The target is a bacterial DUF4325 domain-containing protein.

Target sequence: MKETIKKSVYQIVGNSLCVEADDGLKVSAIVSEFIKNKQPIDLSFLNVQMLTSAFLNTAIGILYRDFSENDIKEYLSVSDIDATDAVLLKRVVSTAKIFYSDPDRIRNSLKEVLEESK

Starting nanobody, numbered sequentially along its chain: EVQLVESGGGLVKPGGSLRLSCAASGFTFEVLIMAWFRQAPGKEREFVSKIRRDGSTSYADSVKGRFTISRDNAKNSLYLQMNSLRAEDTAVYYCARLVVIDGRERVIWGQGTLVTVSS

Modelled complex:
């Protein structure tokens, strides 16, 4: 089993304000490469000072479009996240699992779906 | 519409103190975080301090022990007490809020107040 590599959300985004969906895409692009390579990754939220559902939907939620829940659980972990942000992340993940498991929601307009608040 | 207005900036000698204030006006939204950021000339805006709805606080390492964030919810105001000021604290200081508008999280920024620490 490969050792887990820690990646800083703050460093990936270049900003302590993790509020924009486009910035979230930077995070999911990196995480997707780690999952594809079967390389465990730990996303650290150290120095993230503001966090929104819009960001988390594209940073983490979108992973459930492309990968199984089992693959995500096996390769992705999260650290250095406070209790309030952890609740928000749990809500985003729960909504994403439901949304991307529904065949009728396989989308022709991904952007429209990712921009809706859950 | 909420407006955030900072005040209390000015010129101060190294080792001195200043107290910044940030008042909110207009319609009040649910506030999740109140924060201070700063931007020195030629540098990116950086985090200084925040206070969450539950009252918990966080500080950048560079200001820990010297700066104190506080709030007065009745006056809808945020404060930053800055002690033991150094030249590297020279910056425009911005207050910010993470708020909920129509079920969506948004960041609202103030216009900034200049703090100059110089002999």
């Amino acid at each position: 089993m490969k050792e887990t590599i820690k990646k800083s959300v703050y460093q990936i985004v270049g900003n302590s304000l993790c509020v924009e969906a486009d910035d979230g895409l930077k995070v999911s692009a990196i995480v997707s490469e780690f999952i594809k390579n079967k390389q465990p990754i730990d996303l650290s939220f150290l120095n993230v000072q503001m966090l929104t559902s819009a960001f988390l939907n594209t940073a983490i939620g979108i992973l459930y479009r492309d990968f199984s829940e089992n693959d995500i659980k096996e390769y992705l972990s999260v650290s250095d996240i406070d209790a309030t942000d952890a609740v928000l992340l749990k809500r985003v993940v729960s909504t994403a699992k439901i949304f991307y498991s529904d065949p009728d929601r396989i989308r022709n307009s991904l952007k429209e779906v990712l921009e809706e608040s859950k | 519409e909420v407006q955030l207005v900072e005040s209390g900036g000015g010129l101060v000698k190294p080792g001195g103190s200043l107290r910044l204030s940030c008042a909110a006006s207009g319609f009040t939204f649910e506030v999740l975080i109140m924060a201070w950021f700063r931007q020195a000339p030629g540098k990116e805006r950086e985090f200084v301090s925040k206070i969450r709805r539950d009252g918990s606080t966080s500080y950048a390492d560079s200001v820990k022990g010297r700066f104190t964030i506080s709030r007065d919810n009745a006056k809808n105001s945020l404060y930053l007490q800055m002690n033991s000021l150094r030249a590297e604290d020279t910056a425009v200081y911005y207050c910010a809020r993470l708020v909920v508008i129509d079920g969506r999280e948004r960041v609202i920024w103030g216009q900034g107040t200049l703090v100059t620490v110089s002999s």

All structures and binding effects described here are computed predictions, not measurements.

Incorporating K50N and V107I into the starting nanobody is predicted to reduce affinity sharply. In the starting design, K50 in CDR2 packs against target Q49 and hydrogen-bonds to its backbone and side chain, while V107 in CDR3 rests on target V19 and M50. The candidate has no reliable pose. Asparagine may be too short to replace the lysine, but the bulkier isoleucine could also contribute.

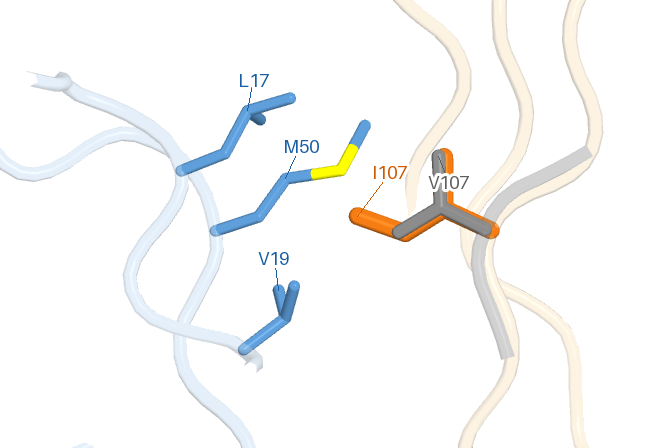
V107I overlaid on the earlier pose near target L17, V19 and M50, with the old side chain gray, the new one orange and the target residues blue. Dashes in these pictures mark polar contacts in a single prediction; a bond that most other predictions lack is treated as absent in the text.

With I33P and R52K in place, predicted binding is far weaker than for the running best, still the starting design. There, I33 in CDR1 lies against target M50, and R52 in CDR2 forms salt bridges with target D82 and D85. The candidate cannot be placed with confidence. Lysine keeps the charge, so the likelier cause is proline, which removes a backbone NH and can distort a strand.

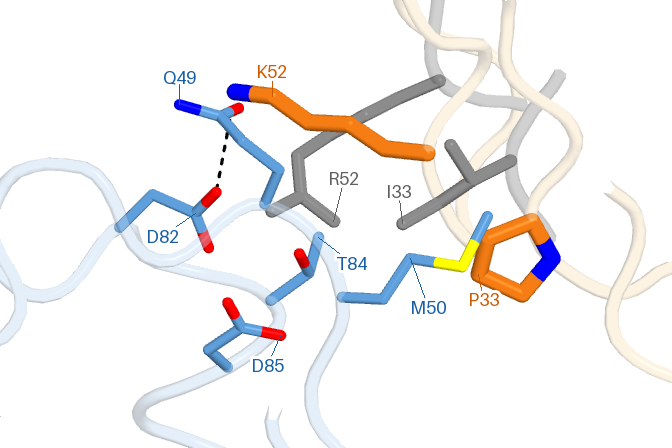
R52K and I33P beside target Q49, M50, D82, T84 and D85.

K50V with G103I, compared with the running best, produces much looser modelled binding. Valine has no side-chain donor to maintain the hydrogen bonds from binder K50 to target Q49. G103 in CDR3 has no lasting target contact, though glycine may permit a loop shape that isoleucine resists. With no dependable pose, either explanation remains possible.

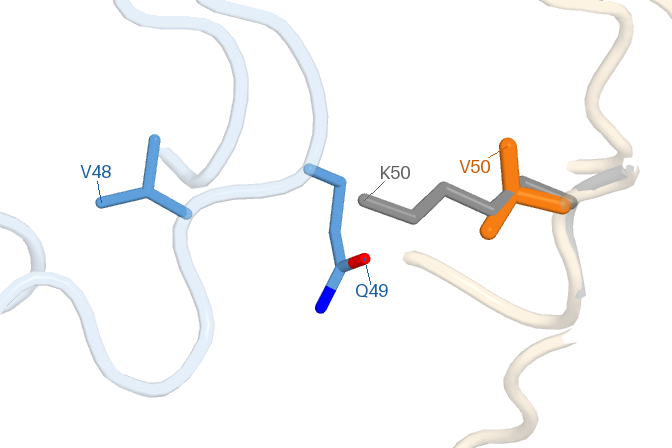
K50V overlaid on the earlier pose, with target V48 and Q49.

Introduce R52K and R104L, and there is essentially no shift in predicted binding. Binder K52 keeps the salt bridge to target D82 but gives up the one to D85. In CDR3, R104 has no persistent contact, and L104 only grazes target S53. The bridge to target D85 therefore looks dispensable, although this candidate is not carried forward.

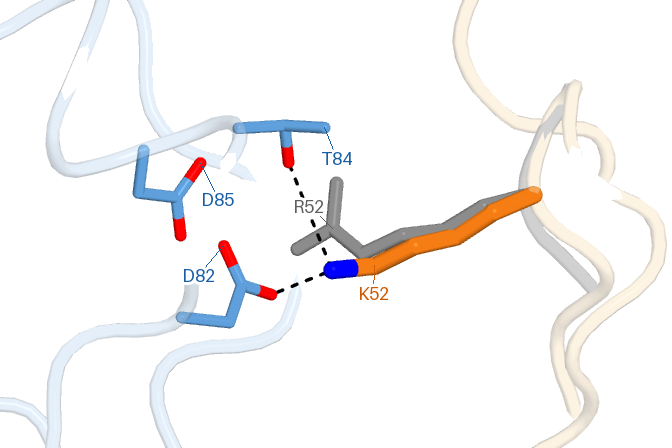
R52K beside target D82, T84 and D85.

For K50N with G103L, the computed binding outlook is strongly negative. The lysine that bonds to target Q49 is again replaced along with the CDR3 glycine, and no convincing pose emerges. K50N has now fared badly with different partner mutations, which suggests that the reach or charge of lysine matters, without isolating it.

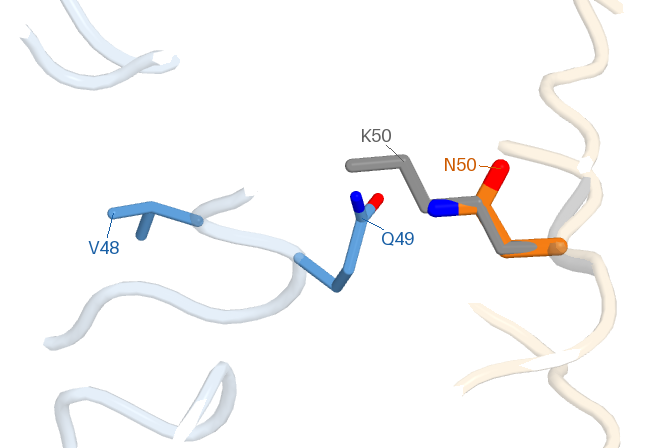
K50N overlaid on the earlier pose, with target V48 and Q49.

Owing to R52H and R104Q, the complex is predicted to weaken. Histidine is shorter than arginine and mostly uncharged at neutral pH, so it is probably a poor partner for target D82 and D85. Binder R104 has no stable contact to lose, which also points toward position 52, though the candidate's pose is too uncertain to confirm this.

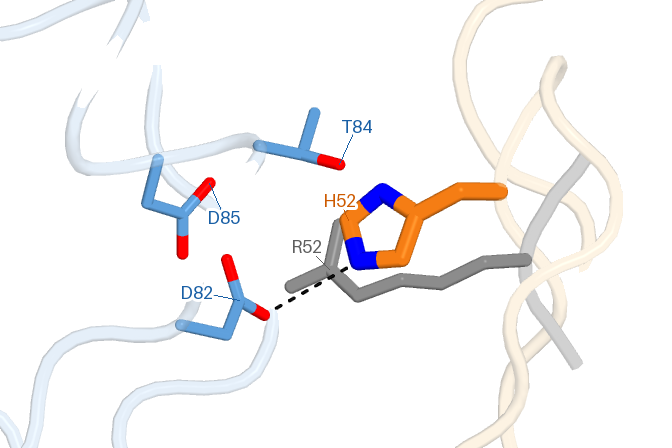
R52H beside target D82, T84 and D85.

Incorporating L98Y and E105N, both in CDR3, is expected to reduce affinity greatly. Binder L98 sits against target M50, while E105 packs against target T52 and hydrogen-bonds to the backbone and side chain of S53. No trustworthy pose shows what replaces these contacts. Tyrosine may crowd the methionine, but its effect cannot be separated from removal of the glutamate.

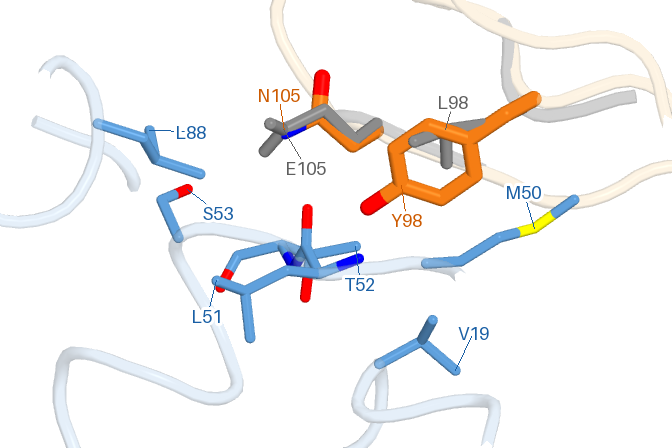
L98Y and E105N overlaid on the earlier pose, with target M50, T52, S53 and L88.

With A35V and E105R in place, modelled binding is far weaker than for the running best. A35 in CDR1 only brushes target M50, and binder E105 supplies the hydrogen bonds to target S53. The candidate's placement is unresolved. Valine might overfill a space suited to alanine, or arginine might fit poorly in this version of the loop.

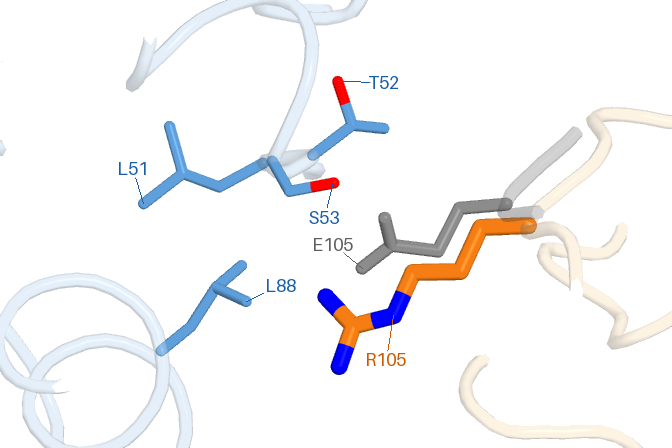
E105R overlaid on the earlier pose, with target L51, T52, S53 and L88.

Combining A35V and L98Y produces much looser predicted binding than the running best. Both binder positions face target M50, the alanine lightly and the leucine more closely, and both mutations add bulk. No credible pose results, consistent with there being little spare room around that methionine.

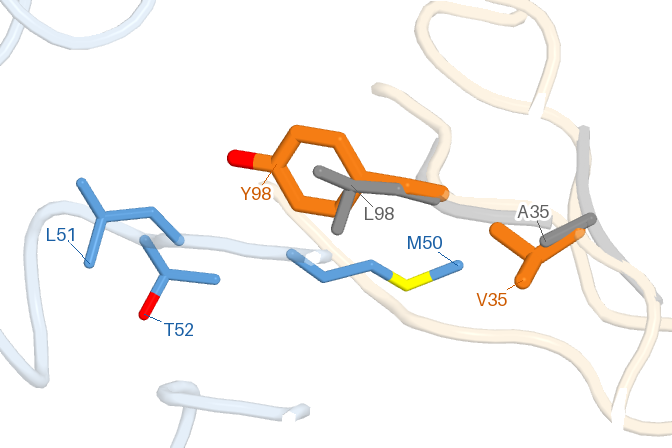
L98Y and A35V overlaid on the earlier pose, with target M50, L51 and T52.

Introduce I33M and L98F, and the result is a steep decline in computed binding. The original isoleucine and leucine both press on target M50. Their replacements are also hydrophobic, yet the candidate has no well-defined pose. Shape seems to matter here as well as hydrophobicity, and the tyrosine hydroxyl is unlikely to be the whole explanation for the L98Y results.

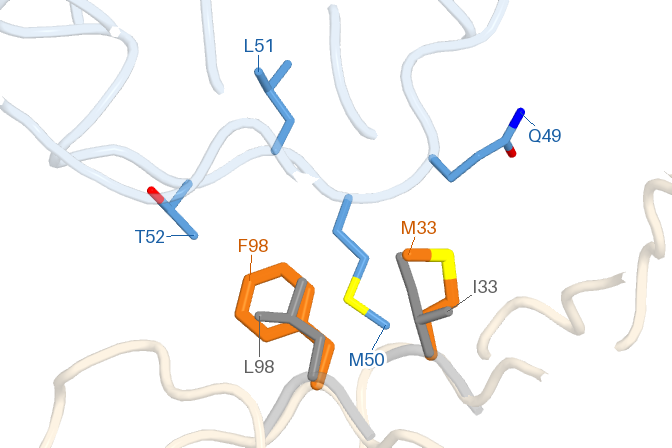
L98F and I33M overlaid on the earlier pose, with target Q49, M50, L51 and T52.

For K50S with R52Q, the predicted effect on binding is heavily negative. Serine is probably too short to reach target Q49 as lysine does, and neutral glutamine cannot form salt bridges with target D82 or D85. Losing these CDR2 anchors together plausibly explains why no firm pose appears. The starting design remains the running best.

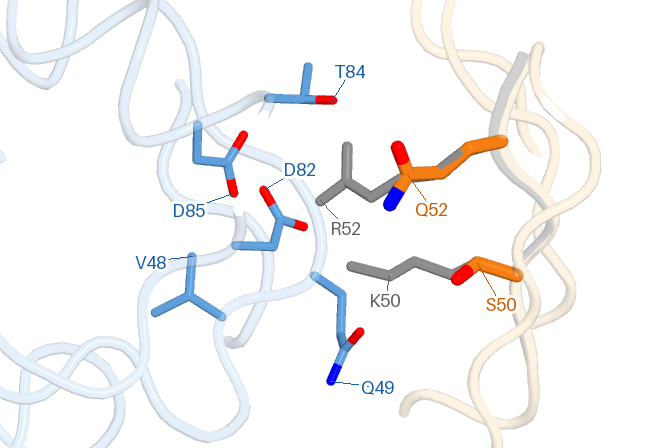
R52Q and K50S overlaid on the earlier pose, with target Q49, D82, T84 and D85.

Owing to R52K and R106T, the modelled complex strengthens, and this candidate becomes the running best. Binder K52 retains the salt bridge to target D82 and exchanges the one to D85 for a hydrogen bond to T84. Position 106 in CDR3 makes no sustained target contact as either residue. Since R52K is about neutral when paired with R104L, T106 may help indirectly through loop shape or charge, but the contacts do not establish that.

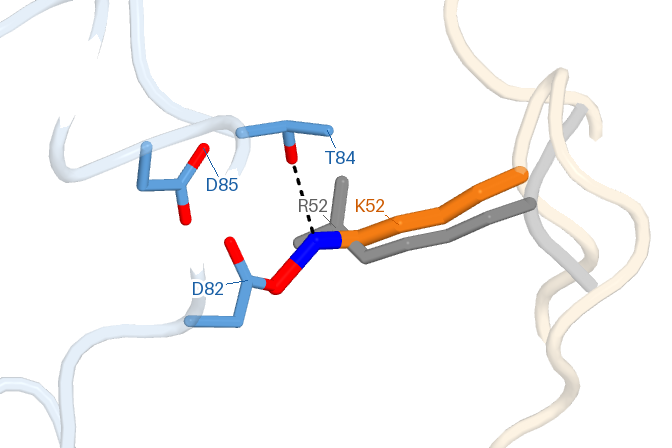
R52K with target D82, T84 and D85 nearby.

Incorporating R104Y and E105R into this new running best is predicted to boost affinity greatly, and both are carried forward. Binder Y104 packs against target S53 and A54, where the arginine has no regular contact. At binder position 105, the glutamate's packing against target T52 and S53 gives way to a different arrangement. R105 uses its backbone to hydrogen-bond to the backbone and side chain of target S53. It also bonds to the backbone of target T84, forms a salt bridge with D85 and lies against L88.

Elsewhere, framework F37 gains contact with target M50 as binder V107 loses it, and the backbone of framework R45 bonds to target N15. The nanobody appears to settle a little differently, with CDR3 engaging more of the target's helices. E105R fares very badly alongside A35V in the starting design, so that result may reflect the valine or the different neighbours in CDR3.

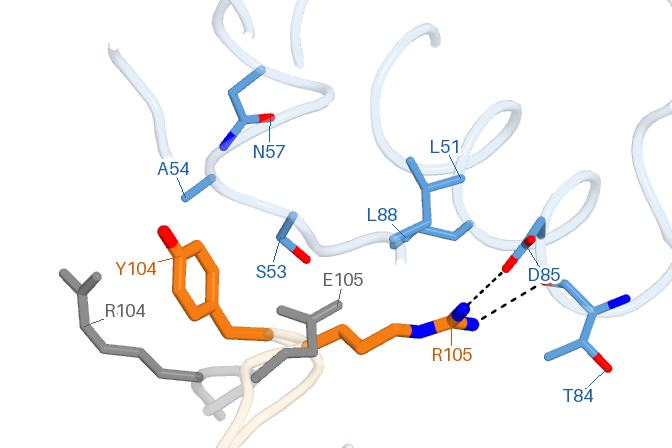
E105R and R104Y beside target S53, A54, T84, D85 and L88.

With L98I and R105Y in place, binding is expected to be far weaker than for the running best. Isoleucine moves the branch point of a side chain that touches target M50, while tyrosine cannot keep the salt bridge to target D85 and brings a rigid ring near S53 and L88. The pose is uncertain, and either change in shape could be responsible.

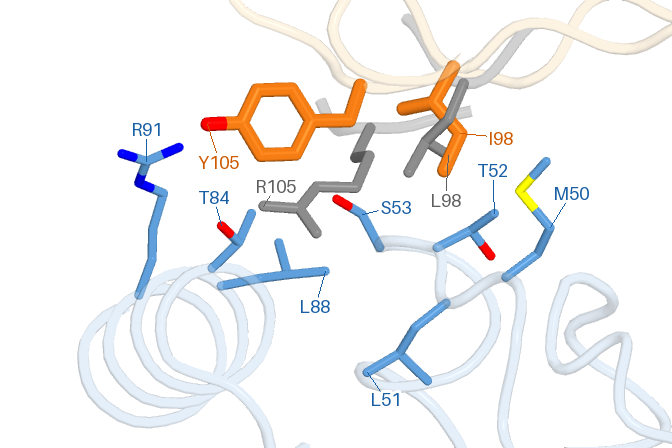
R105Y and L98I overlaid on the earlier pose, with target M50, S53, T84 and L88.

I101V with R105N, compared with the running best, produces tighter predicted binding, and both mutations are kept. Binder N105 preserves the backbone hydrogen bonds to target S53 and the packing against L88, while dropping the arginine's links to T84 and D85. Position 101 in CDR3 has no consistent target contact before or after. These contacts do not explain the gain, but they suggest that backbone pairing matters more than charge at binder position 105. They also make L98Y the stronger suspect in its earlier pairing with E105N.

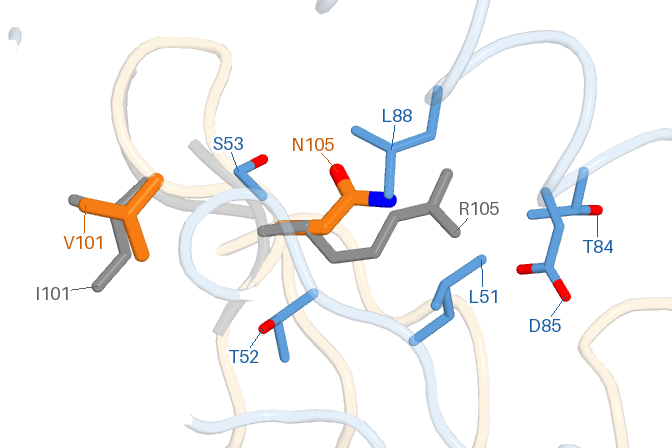
R105N and I101V beside target S53, T84, D85 and L88.

Introduce G103Q and N105Y, and the prediction is a large decline in binding. In the running best, the backbone of binder G103 hydrogen-bonds to target R91, and N105 pairs with target S53 and touches L88. The candidate yields no reliable pose and is set aside. Glutamine may disfavor a turn that glycine allows, or tyrosine may be too bulky to let the backbones meet.

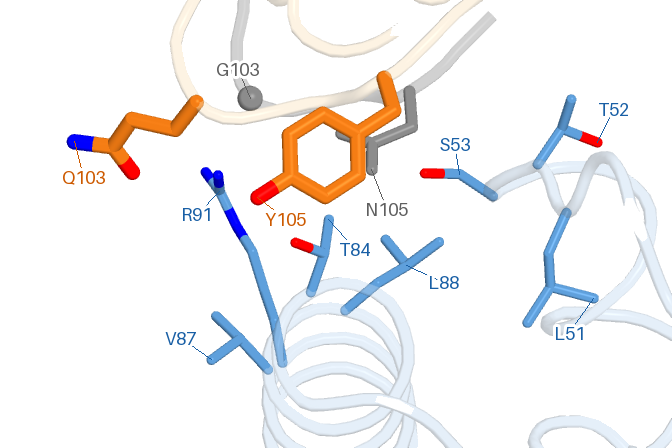
N105Y and G103Q overlaid on the earlier pose, with target S53, T84, L88 and R91.

The best design overall carries R52K, I101V, R104Y, E105N and R106T. It has a confidently modelled interface and is predicted to bind far better than the starting nanobody.

Final sequence: EVQLVESGGGLVKPGGSLRLSCAASGFTFEVLIMAWFRQAPGKEREFVSKIKRDGSTSYADSVKGRFTISRDNAKNSLYLQMNSLRAEDTAVYYCARLVVVDGYNTVIWGQGTLVTVSS

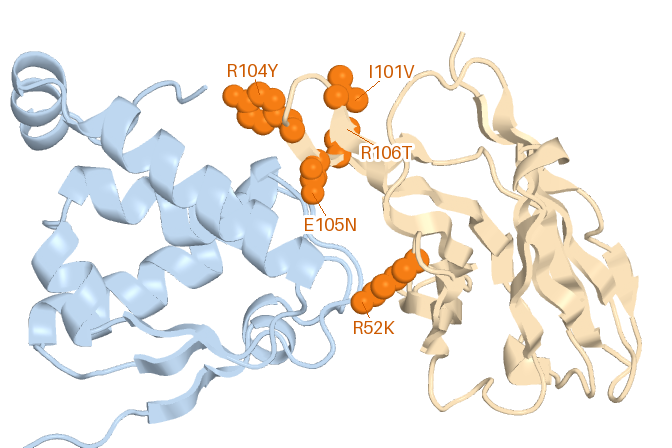
The whole final complex, with the target pale blue, the binder pale orange and the side chains that differ from the start as orange spheres.

Against this target, the predictions favor a closely fitted hydrophobic patch over the loop residues L17, V19 and M50. Binder I33, F37 and L98 surround target M50, binder F37 and W109 cover target L17, and binder V107 meets target V19. Beside this patch they favor lysines in CDR2: K50 to hydrogen-bond with target Q49, against which framework F47 also packs, and K52 to pair with target D82, a role arginine can also fill. Framework E44 and the R45 backbone add hydrogen bonds to target N15.

In CDR3, they favor glycine at 103 with its backbone bonded to target R91, tyrosine at 104 against target S53, and asparagine or arginine at 105, pairing through its backbone with target S53 and resting on L88. Binder V101 and T106 accompany gains without making steady contacts.

Every candidate changes a pair of residues, so the cautions about single binder positions are inferences. The predictions argue against replacing K50, removing the positive charge at 52, putting proline or methionine at 33, enlarging A35 or G103, exchanging L98 for an aromatic residue or isoleucine, and placing tyrosine at 105.